User: Here is a nanobody designed against a DUF2188 domain-containing protein from Halieaceae.

Target sequence: MTDVYVVRNQLGHYWGKGKAWADGSDPRSVARFRHEDEAVNTLFELSSRDIELRGEVLAVTLSERGEPQVTPSDHPLPQEPEEDDEDAAAASGEDALSS

Starting nanobody: QVQLVESGGGLVQAGGSLRLSCGASGTGGFPGFHGWYRQASGKQRELVASILIGFPTRYADSVKGRFTISRDNAKNTVYLQMNSLKPEDTAVYYCKATTLEDGRLEHYWGQGTQVTVSS

The two are predicted to dock like this:
């Protein structure tokens, strides 16, 4: 049986391939990990940056199309952080003060 | 259940140093994350330094080069070495550990230790 692992937060959102939370309505946007330790490491890294994160690693099966079978969340996504192609907070505020 | 006890806080003059310790005891899942946070009066709690197994240590920009986080696995203790202290570092410092228990994160906090830096 082939399972993959996904990371889900307390709002039922899934860590996405775009390095942002997704509500799970499109399984293609959900990051999946072949090995549990990869998902666990990702979850710990996320929790180090978000003091309120109450997350979990879930084993899910792949659909016939090869996408993780996840339950979409009713909870709305929060507003995205300021757009940031590269550490944009760093481009303007990475160094202590850029003037 | 993991219990965290901080020590090493106190009053110090600007330019001085302190070493905070966070001893962990009890039973729980694998503790993959340890962090030091601080909360100054009237401000939100902020991450100061963290250790995540398999990753480089991280520091808040305001403490880089002055603070060092380390772990002694034999003693199950995490340290924060704070050098070149400034009045702006005055805060209650909290230790956090995060474990994975039955697939879920469990977060544990110490009660905090006061650090006061006088000018």
């Amino acid at each position: 049986m082939t399972d993959v692992y996904v990371v889900r937060n307390q709002l039922g959102h899934y860590w996405g391939k775009g390095k942002a939370w997704a509500d799970g309505s499109d399984p293609r946007s959900v990051a999946r990990f072949r090995h549990e330790d990869e998902a666990v490491n990702t979850l710990f890294e996320l929790s180090s940056r978000d003091i309120e994160l109450r997350g979990e690693v879930l084993a899910v099966t792949l659909s016939e199309r090869g996408e993780p079978q996840v339950t979409p969340s009713d909870h709305p996504l929060p507003q995205e952080p300021e757009e940031d192609d590269e550490d944009a907070a760093a481009a303007s505020g990475e160094d202590a003060l850029s003037s | 259940q993991v219990q965290l006890v901080e020590s090493g806080g106190g009053l110090v003059q600007a330019g001085g140093s302190l070493r905070l310790s966070c001893g962990a005891s009890g039973t729980g899942g694998f503790p993959g994350f340890h962090g030091w946070y601080r909360q100054a009066s009237g401000k939100q709690r902020e991450l100061v330094a963290s250790i995540l197994i398999g990753f480089p240590t991280r520091y808040a920009d305001s403490v880089k080069g002055r603070f060092t986080i380390s772990r002694d696995n034999a003693k199950n203790t995490v340290y924060l070495q704070m050098n070149s202290l400034k009045p702006e570092d005055t805060a209650v410092y909290y230790c956090k550990a995060t474990t994975l228990e039955d697939g879920r994160l469990e977060h544990y906090w110490g009660q905090g230790t006061q650090v006061t830096v006088s000018s």

How does it sit on the target?

Advisor: The structures and outcomes here are all computed, with each mutation judged by how its predicted interface ranks rather than by measurement. Numbering runs sequentially along each chain, not by an antibody scheme.

The nanobody covers a target helix and the loop and strand that follow. Its Phe33 in CDR1, Leu52 in CDR2, and Thr98, Leu100 and Leu105 in CDR3 surround the target's Phe44. Framework residues Tyr37, Arg45 and Trp109 meet the target's Ile51, while CDR3 makes backbone hydrogen bonds to the target's Gly55 and Val57.

User: Taking this design as the baseline, what does L105P do in CDR3?

Advisor: It ranks worse. Leu105 rests against the target's Leu43, Phe44 and Gly55, and its backbone hydrogen-bonds to Gly55. With proline, the prediction finds no reliable binding mode. Proline has less hydrophobic reach and no backbone NH, so it may compromise both roles.

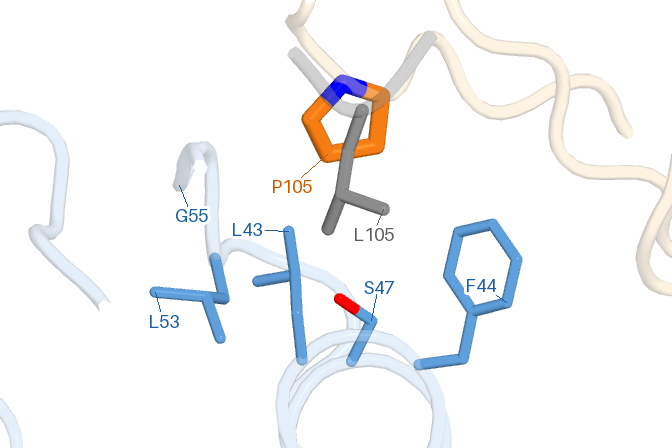
L105P beside target Leu43, Phe44 and Gly55, with the old side chain gray, the new one orange and the target's residues blue. In every panel, a dashed line is a polar contact in that particular model; the discussion ignores those that don't recur across predictions.

User: What about G103S, in the same loop?

Advisor: The ranking hardly moves, so the baseline stays. Serine keeps the backbone hydrogen bond that Gly103 makes to the target's Val57, and its small side chain adds no contact.

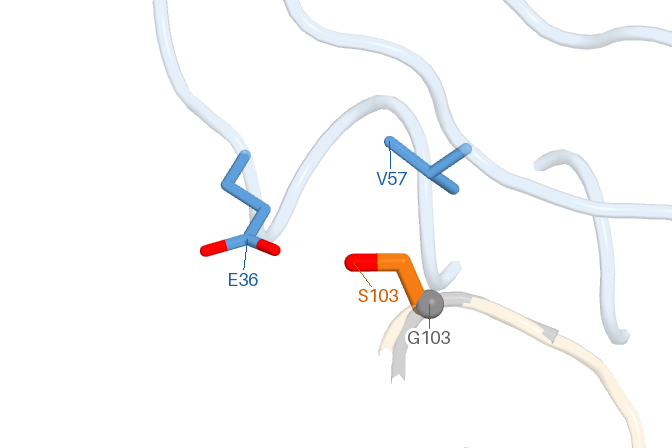
G103S with target Glu36 and Val57.

User: And L100V, also in CDR3?

Advisor: This variant ranks better and becomes the baseline. Valine touches the target's Val40 and Phe44 just as leucine does, while the binder's Leu105 gains contacts with target Ser47 and Leu53. The shorter side chain may let the loop settle more snugly against the helix.

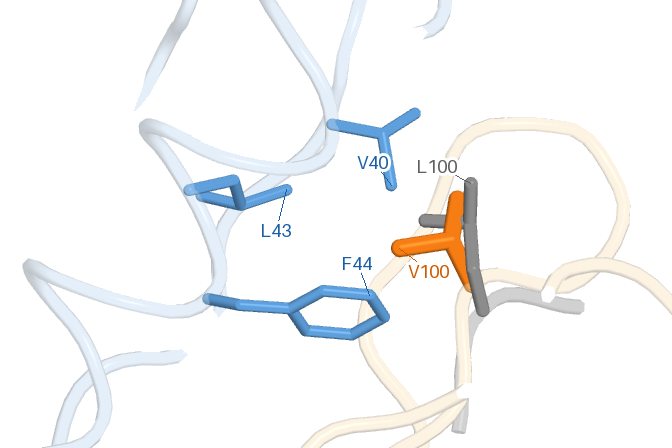
L100V against target Val40, Leu43 and Phe44.

User: How does G103V fare?

Advisor: The calculation strongly disfavors it. Glycine's backbone bond to the target's Val57 gives way to a complex that cannot be placed with confidence. Since serine is tolerated, the likely difficulty is valine's bulk, branching right beside the backbone.

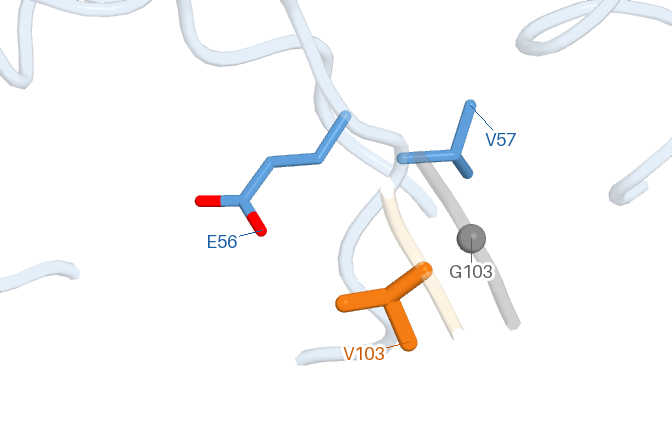
G103V near target Glu56 and Val57.

User: What happens with L105S?

Advisor: It is expected to hurt. Leu105 now contacts the target's Leu43, Phe44, Ser47, Leu53 and Gly55, and the serine variant has no dependable pose. Serine can still make backbone hydrogen bonds, which suggests that leucine's hydrophobic side chain matters in its own right.

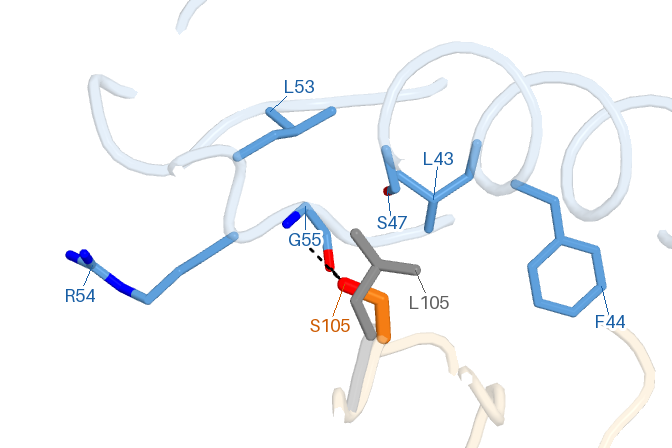
L105S among target Leu43, Phe44, Ser47, Leu53 and Gly55.

User: What about F33R in CDR1?

Advisor: That ranks worse. Phe33 lies against the target's Phe44 and Ser48, whereas arginine leaves the docking uncertain. A flexible, charged side chain is probably a poor substitute for a flat ring next to Phe44.

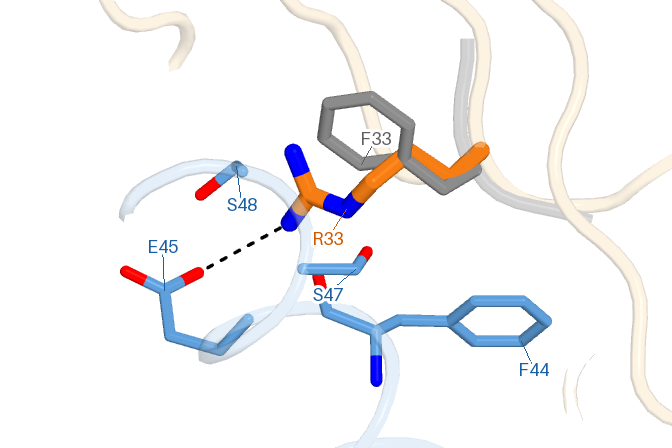
F33R by target Phe44, Glu45 and Ser48.

User: And F33Y together with G103D?

Advisor: The pair ranks far worse. No convincing pose remains to replace Phe33's packing on the helix and Gly103's bond to target Val57. Tyrosine adds a hydroxyl that may be awkward to bury, and aspartate brings negative charge near the target's Glu36, but either or both could be responsible.

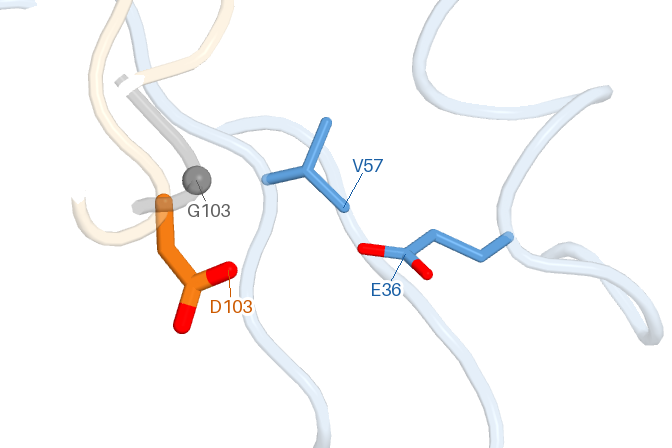
G103D with target Glu36 and Val57.

User: What does R58M do in CDR2?

Advisor: It makes no real difference and is not kept. The binder's Arg58 starts out near the like-charged target Arg49, and in the current baseline forms a salt bridge with target Glu45. Methionine makes no lasting contact, so that bridge seems dispensable.

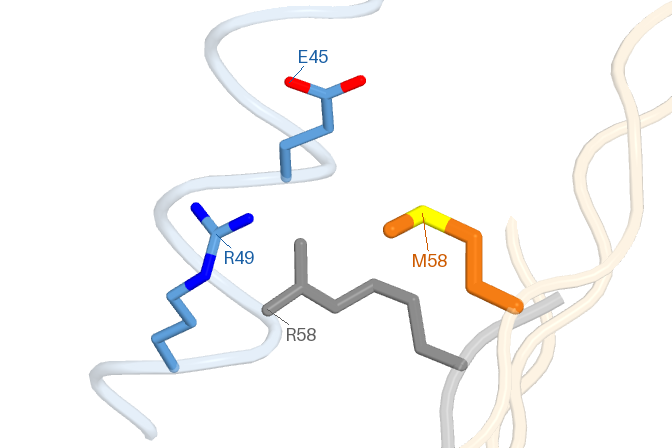
R58M near target Glu45 and Arg49.

User: And reversing the charge with R58E?

Advisor: The calculation favors it, and it joins the baseline. The contacts do not explain why: glutamate gives up the bridge to target Glu45 without finding a steady partner. The binder's Arg104 also stops packing against target Glu56, though their salt bridge stays. Longer-range attraction to the target's Arg49 is one possibility, which neutral methionine could not offer.

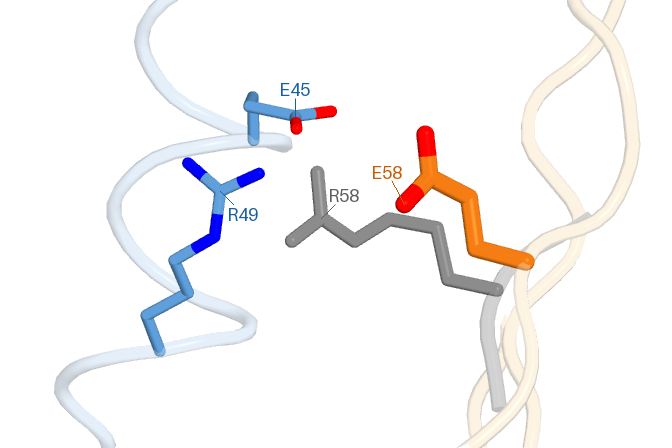
R58E near target Glu45 and Arg49.

User: How about T98M in CDR3?

Advisor: It is expected to help, and is carried forward. Thr98 touches only the target's Phe44, while methionine also reaches Ser47 and Ser48, plausibly filling space along the helix.

Elsewhere, the binder's Glu58 gains a salt bridge with target Arg49, and its His107 packs against and hydrogen-bonds to target Arg54. Its Lys96 loses a hydrogen bond to the backbone of target Ser47, and its Leu105 loses touch with Ser47 and Leu53.

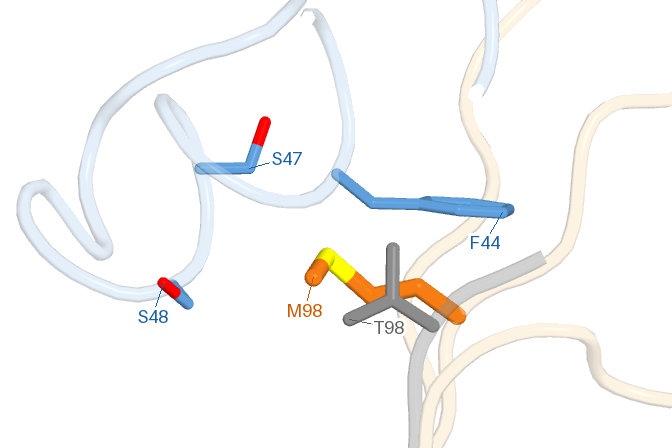
T98M against target Phe44, Ser47 and Ser48.

User: What about F33W in CDR1 with H107D in CDR3?

Advisor: Together they rank better, and both enter the baseline. Tryptophan keeps phenylalanine's contacts with target Phe44 and Ser48, offering a broader ring. Aspartate gives up histidine's hydrogen bond to the target's Leu53 backbone and its contacts with Arg54, and only grazes Ile51. The bridge from binder Glu58 to target Arg49 also disappears. Better aromatic packing could explain the gain, but neither mutation is seen alone, so neither can take the credit.

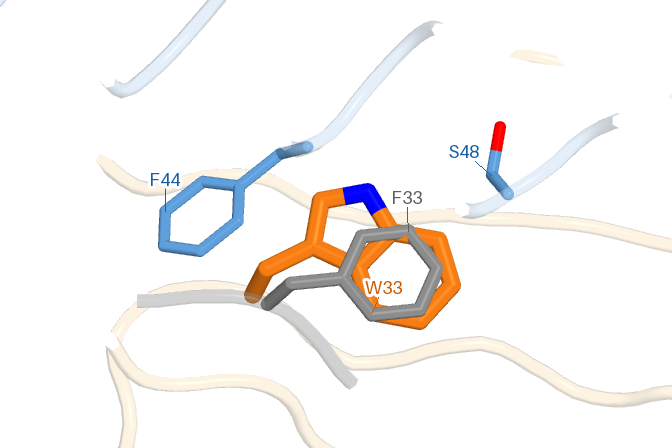
F33W against target Phe44 and Ser48.

User: What does G103N do?

Advisor: It ranks level with the baseline, so glycine stays. Asparagine preserves the backbone bond to target Val57. Like serine, it is compact, uncharged and unbranched at its first side-chain carbon, which may be why it fits.

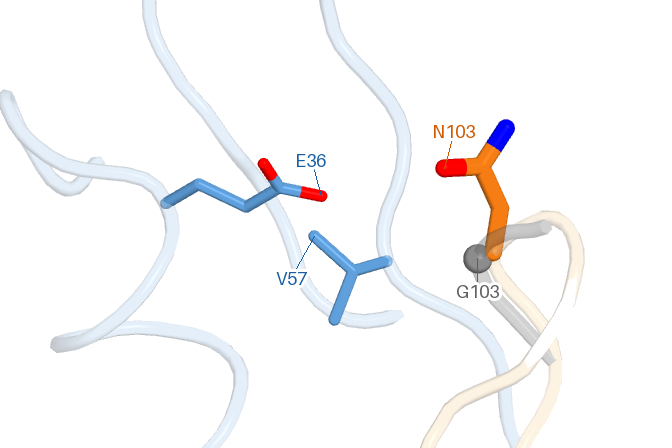
G103N with target Glu36 and Val57.

User: And G103L combined with its neighbor R104L?

Advisor: This variant is strongly disfavored. Leu103 keeps the backbone bond to target Val57 and also packs against that residue, while Leu104 trades arginine's salt bridge to target Glu56 for simple packing. Extra contact is evidently no guarantee of a better ranking. Bulk at 103 or the missing charge at 104 could be the cause, and this variant cannot separate them.

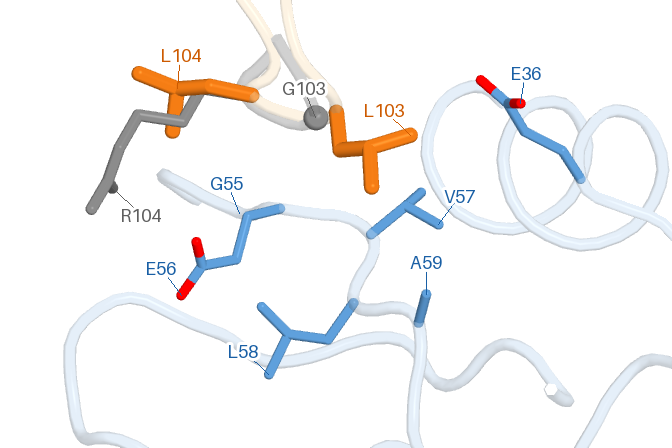
G103L and R104L along target Gly55, Glu56, Val57 and Leu58.

User: How does G103A compare?

Advisor: It comes out about even and is not adopted. The backbone bond to target Val57 persists, and the binder's Lys96 regains its hydrogen bond to the backbone of target Ser47. A methyl group appears small enough to fit without offering an advantage.

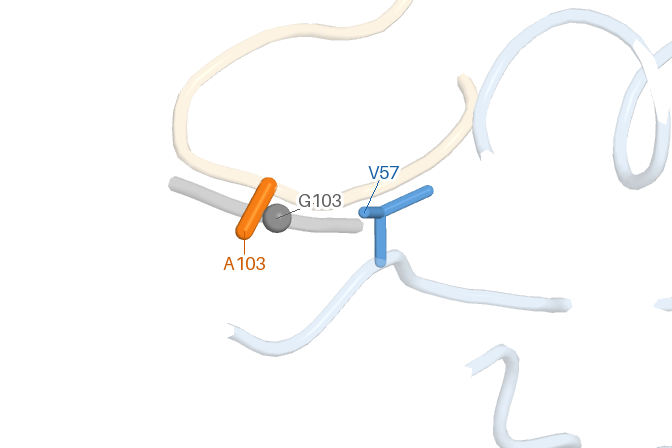
G103A beside target Val57.

User: What about R104L on its own?

Advisor: The ranking is essentially unchanged, so arginine stays. Leucine replaces the salt bridge to target Glu56 with packing, and the bond from binder Lys96 to target Ser47 returns here too. The bridge therefore looks optional, and the penalty in the double leucine variant points to G103L, alone or in combination.

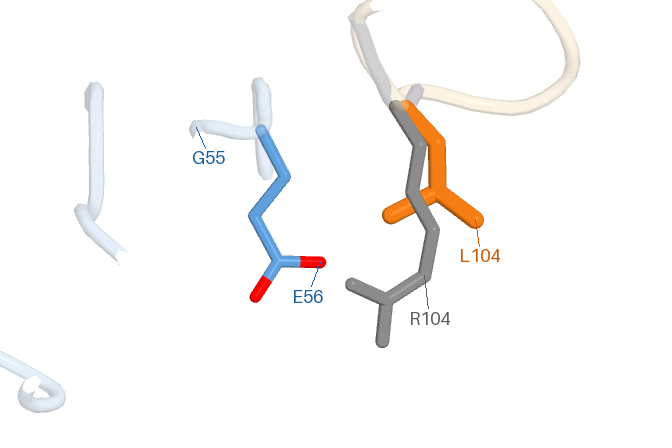
R104L by target Gly55 and Glu56.

User: And G28S in CDR1 with R104I?

Advisor: The pair is neither favored nor disfavored, and the baseline holds. Binder position 28 has no persistent target contact as glycine or serine. Ile104 loses the salt bridge and only brushes target Gly55 and Glu56, again suggesting that the position is permissive.

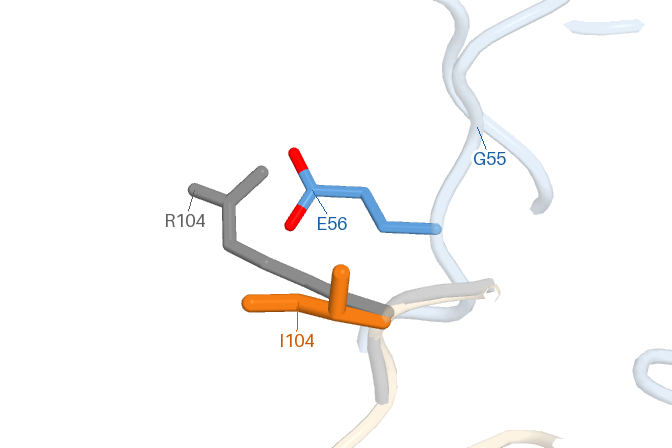
R104I by target Gly55 and Glu56.

User: What does L105Y do?

Advisor: It ranks far worse. In this baseline, Leu105 contacts the target's Leu43, Phe44 and Ser47 and bonds to the Gly55 backbone. With tyrosine the nanobody shifts, and only the Leu43 and Ser47 contacts survive at this position. The bridge from binder Arg104 to target Glu56 goes too. The ring is probably too large for the space leucine fills.

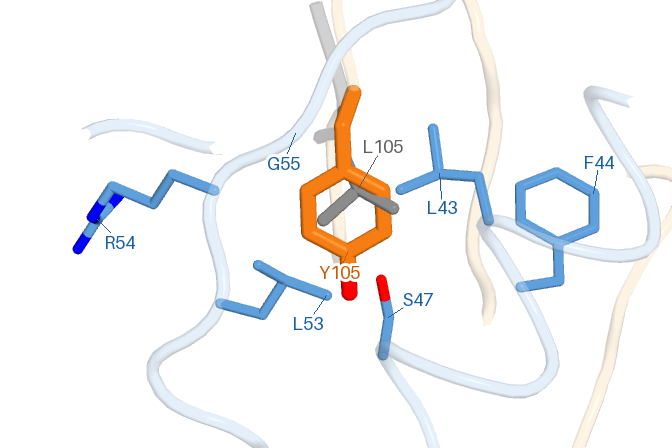
L105Y with the old binder laid onto the new pose, showing target Leu43, Phe44, Ser47 and Gly55.

User: Which design comes out best overall?

Advisor: The one carrying F33W, R58E, T98M, V at position 100 from L100V, and H107D. It ranks far better than the start, although its predicted interface is only moderately confident.

Final nanobody: QVQLVESGGGLVQAGGSLRLSCGASGTGGFPGWHGWYRQASGKQRELVASILIGFPTEYADSVKGRFTISRDNAKNTVYLQMNSLKPEDTAVYYCKAMTVEDGRLEDYWGQGTQVTVSS

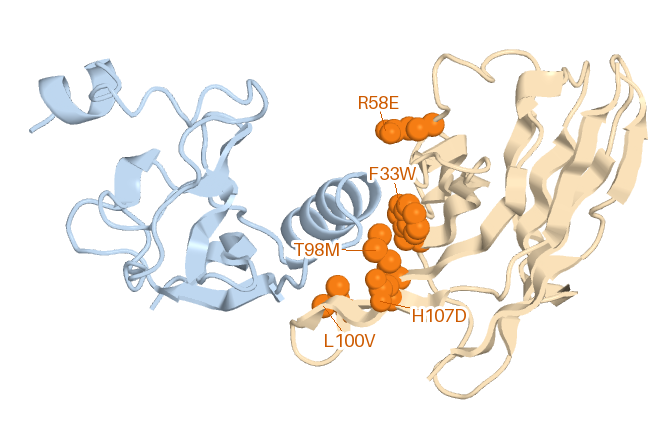
The whole final complex, with the target pale blue, the binder pale orange and the side chains that differ from the start as orange spheres.

User: So what does this target want from a binder?

Advisor: The predictions favor a close-fitting hydrophobic cluster around the target's Phe44. On the binder, that means an aromatic ring at 33, methionine at 98 reaching along the helix, compact valine at 100 and leucine at 105. The binder's Leu52 completes the cluster, its Phe55 meets target Asn41, and its Tyr37 and Trp109 cover target Ile51, though none of these four is varied.

The favored designs also keep CDR3's backbone bonds, from 103 to target Val57 and from 105 to target Gly55. Position 103 accepts glycine, alanine, serine or asparagine. The salt bridges from 58 and 104 appear dispensable, and glutamate is preferred at 58 without a clear contact to explain it. Trp33 and Asp107 are supported only as a pair.

The calculations argue against arginine at 33, against proline, serine or tyrosine at 105, and against valine and probably leucine at 103. Tyr33 with Asp103 is also a combination to avoid.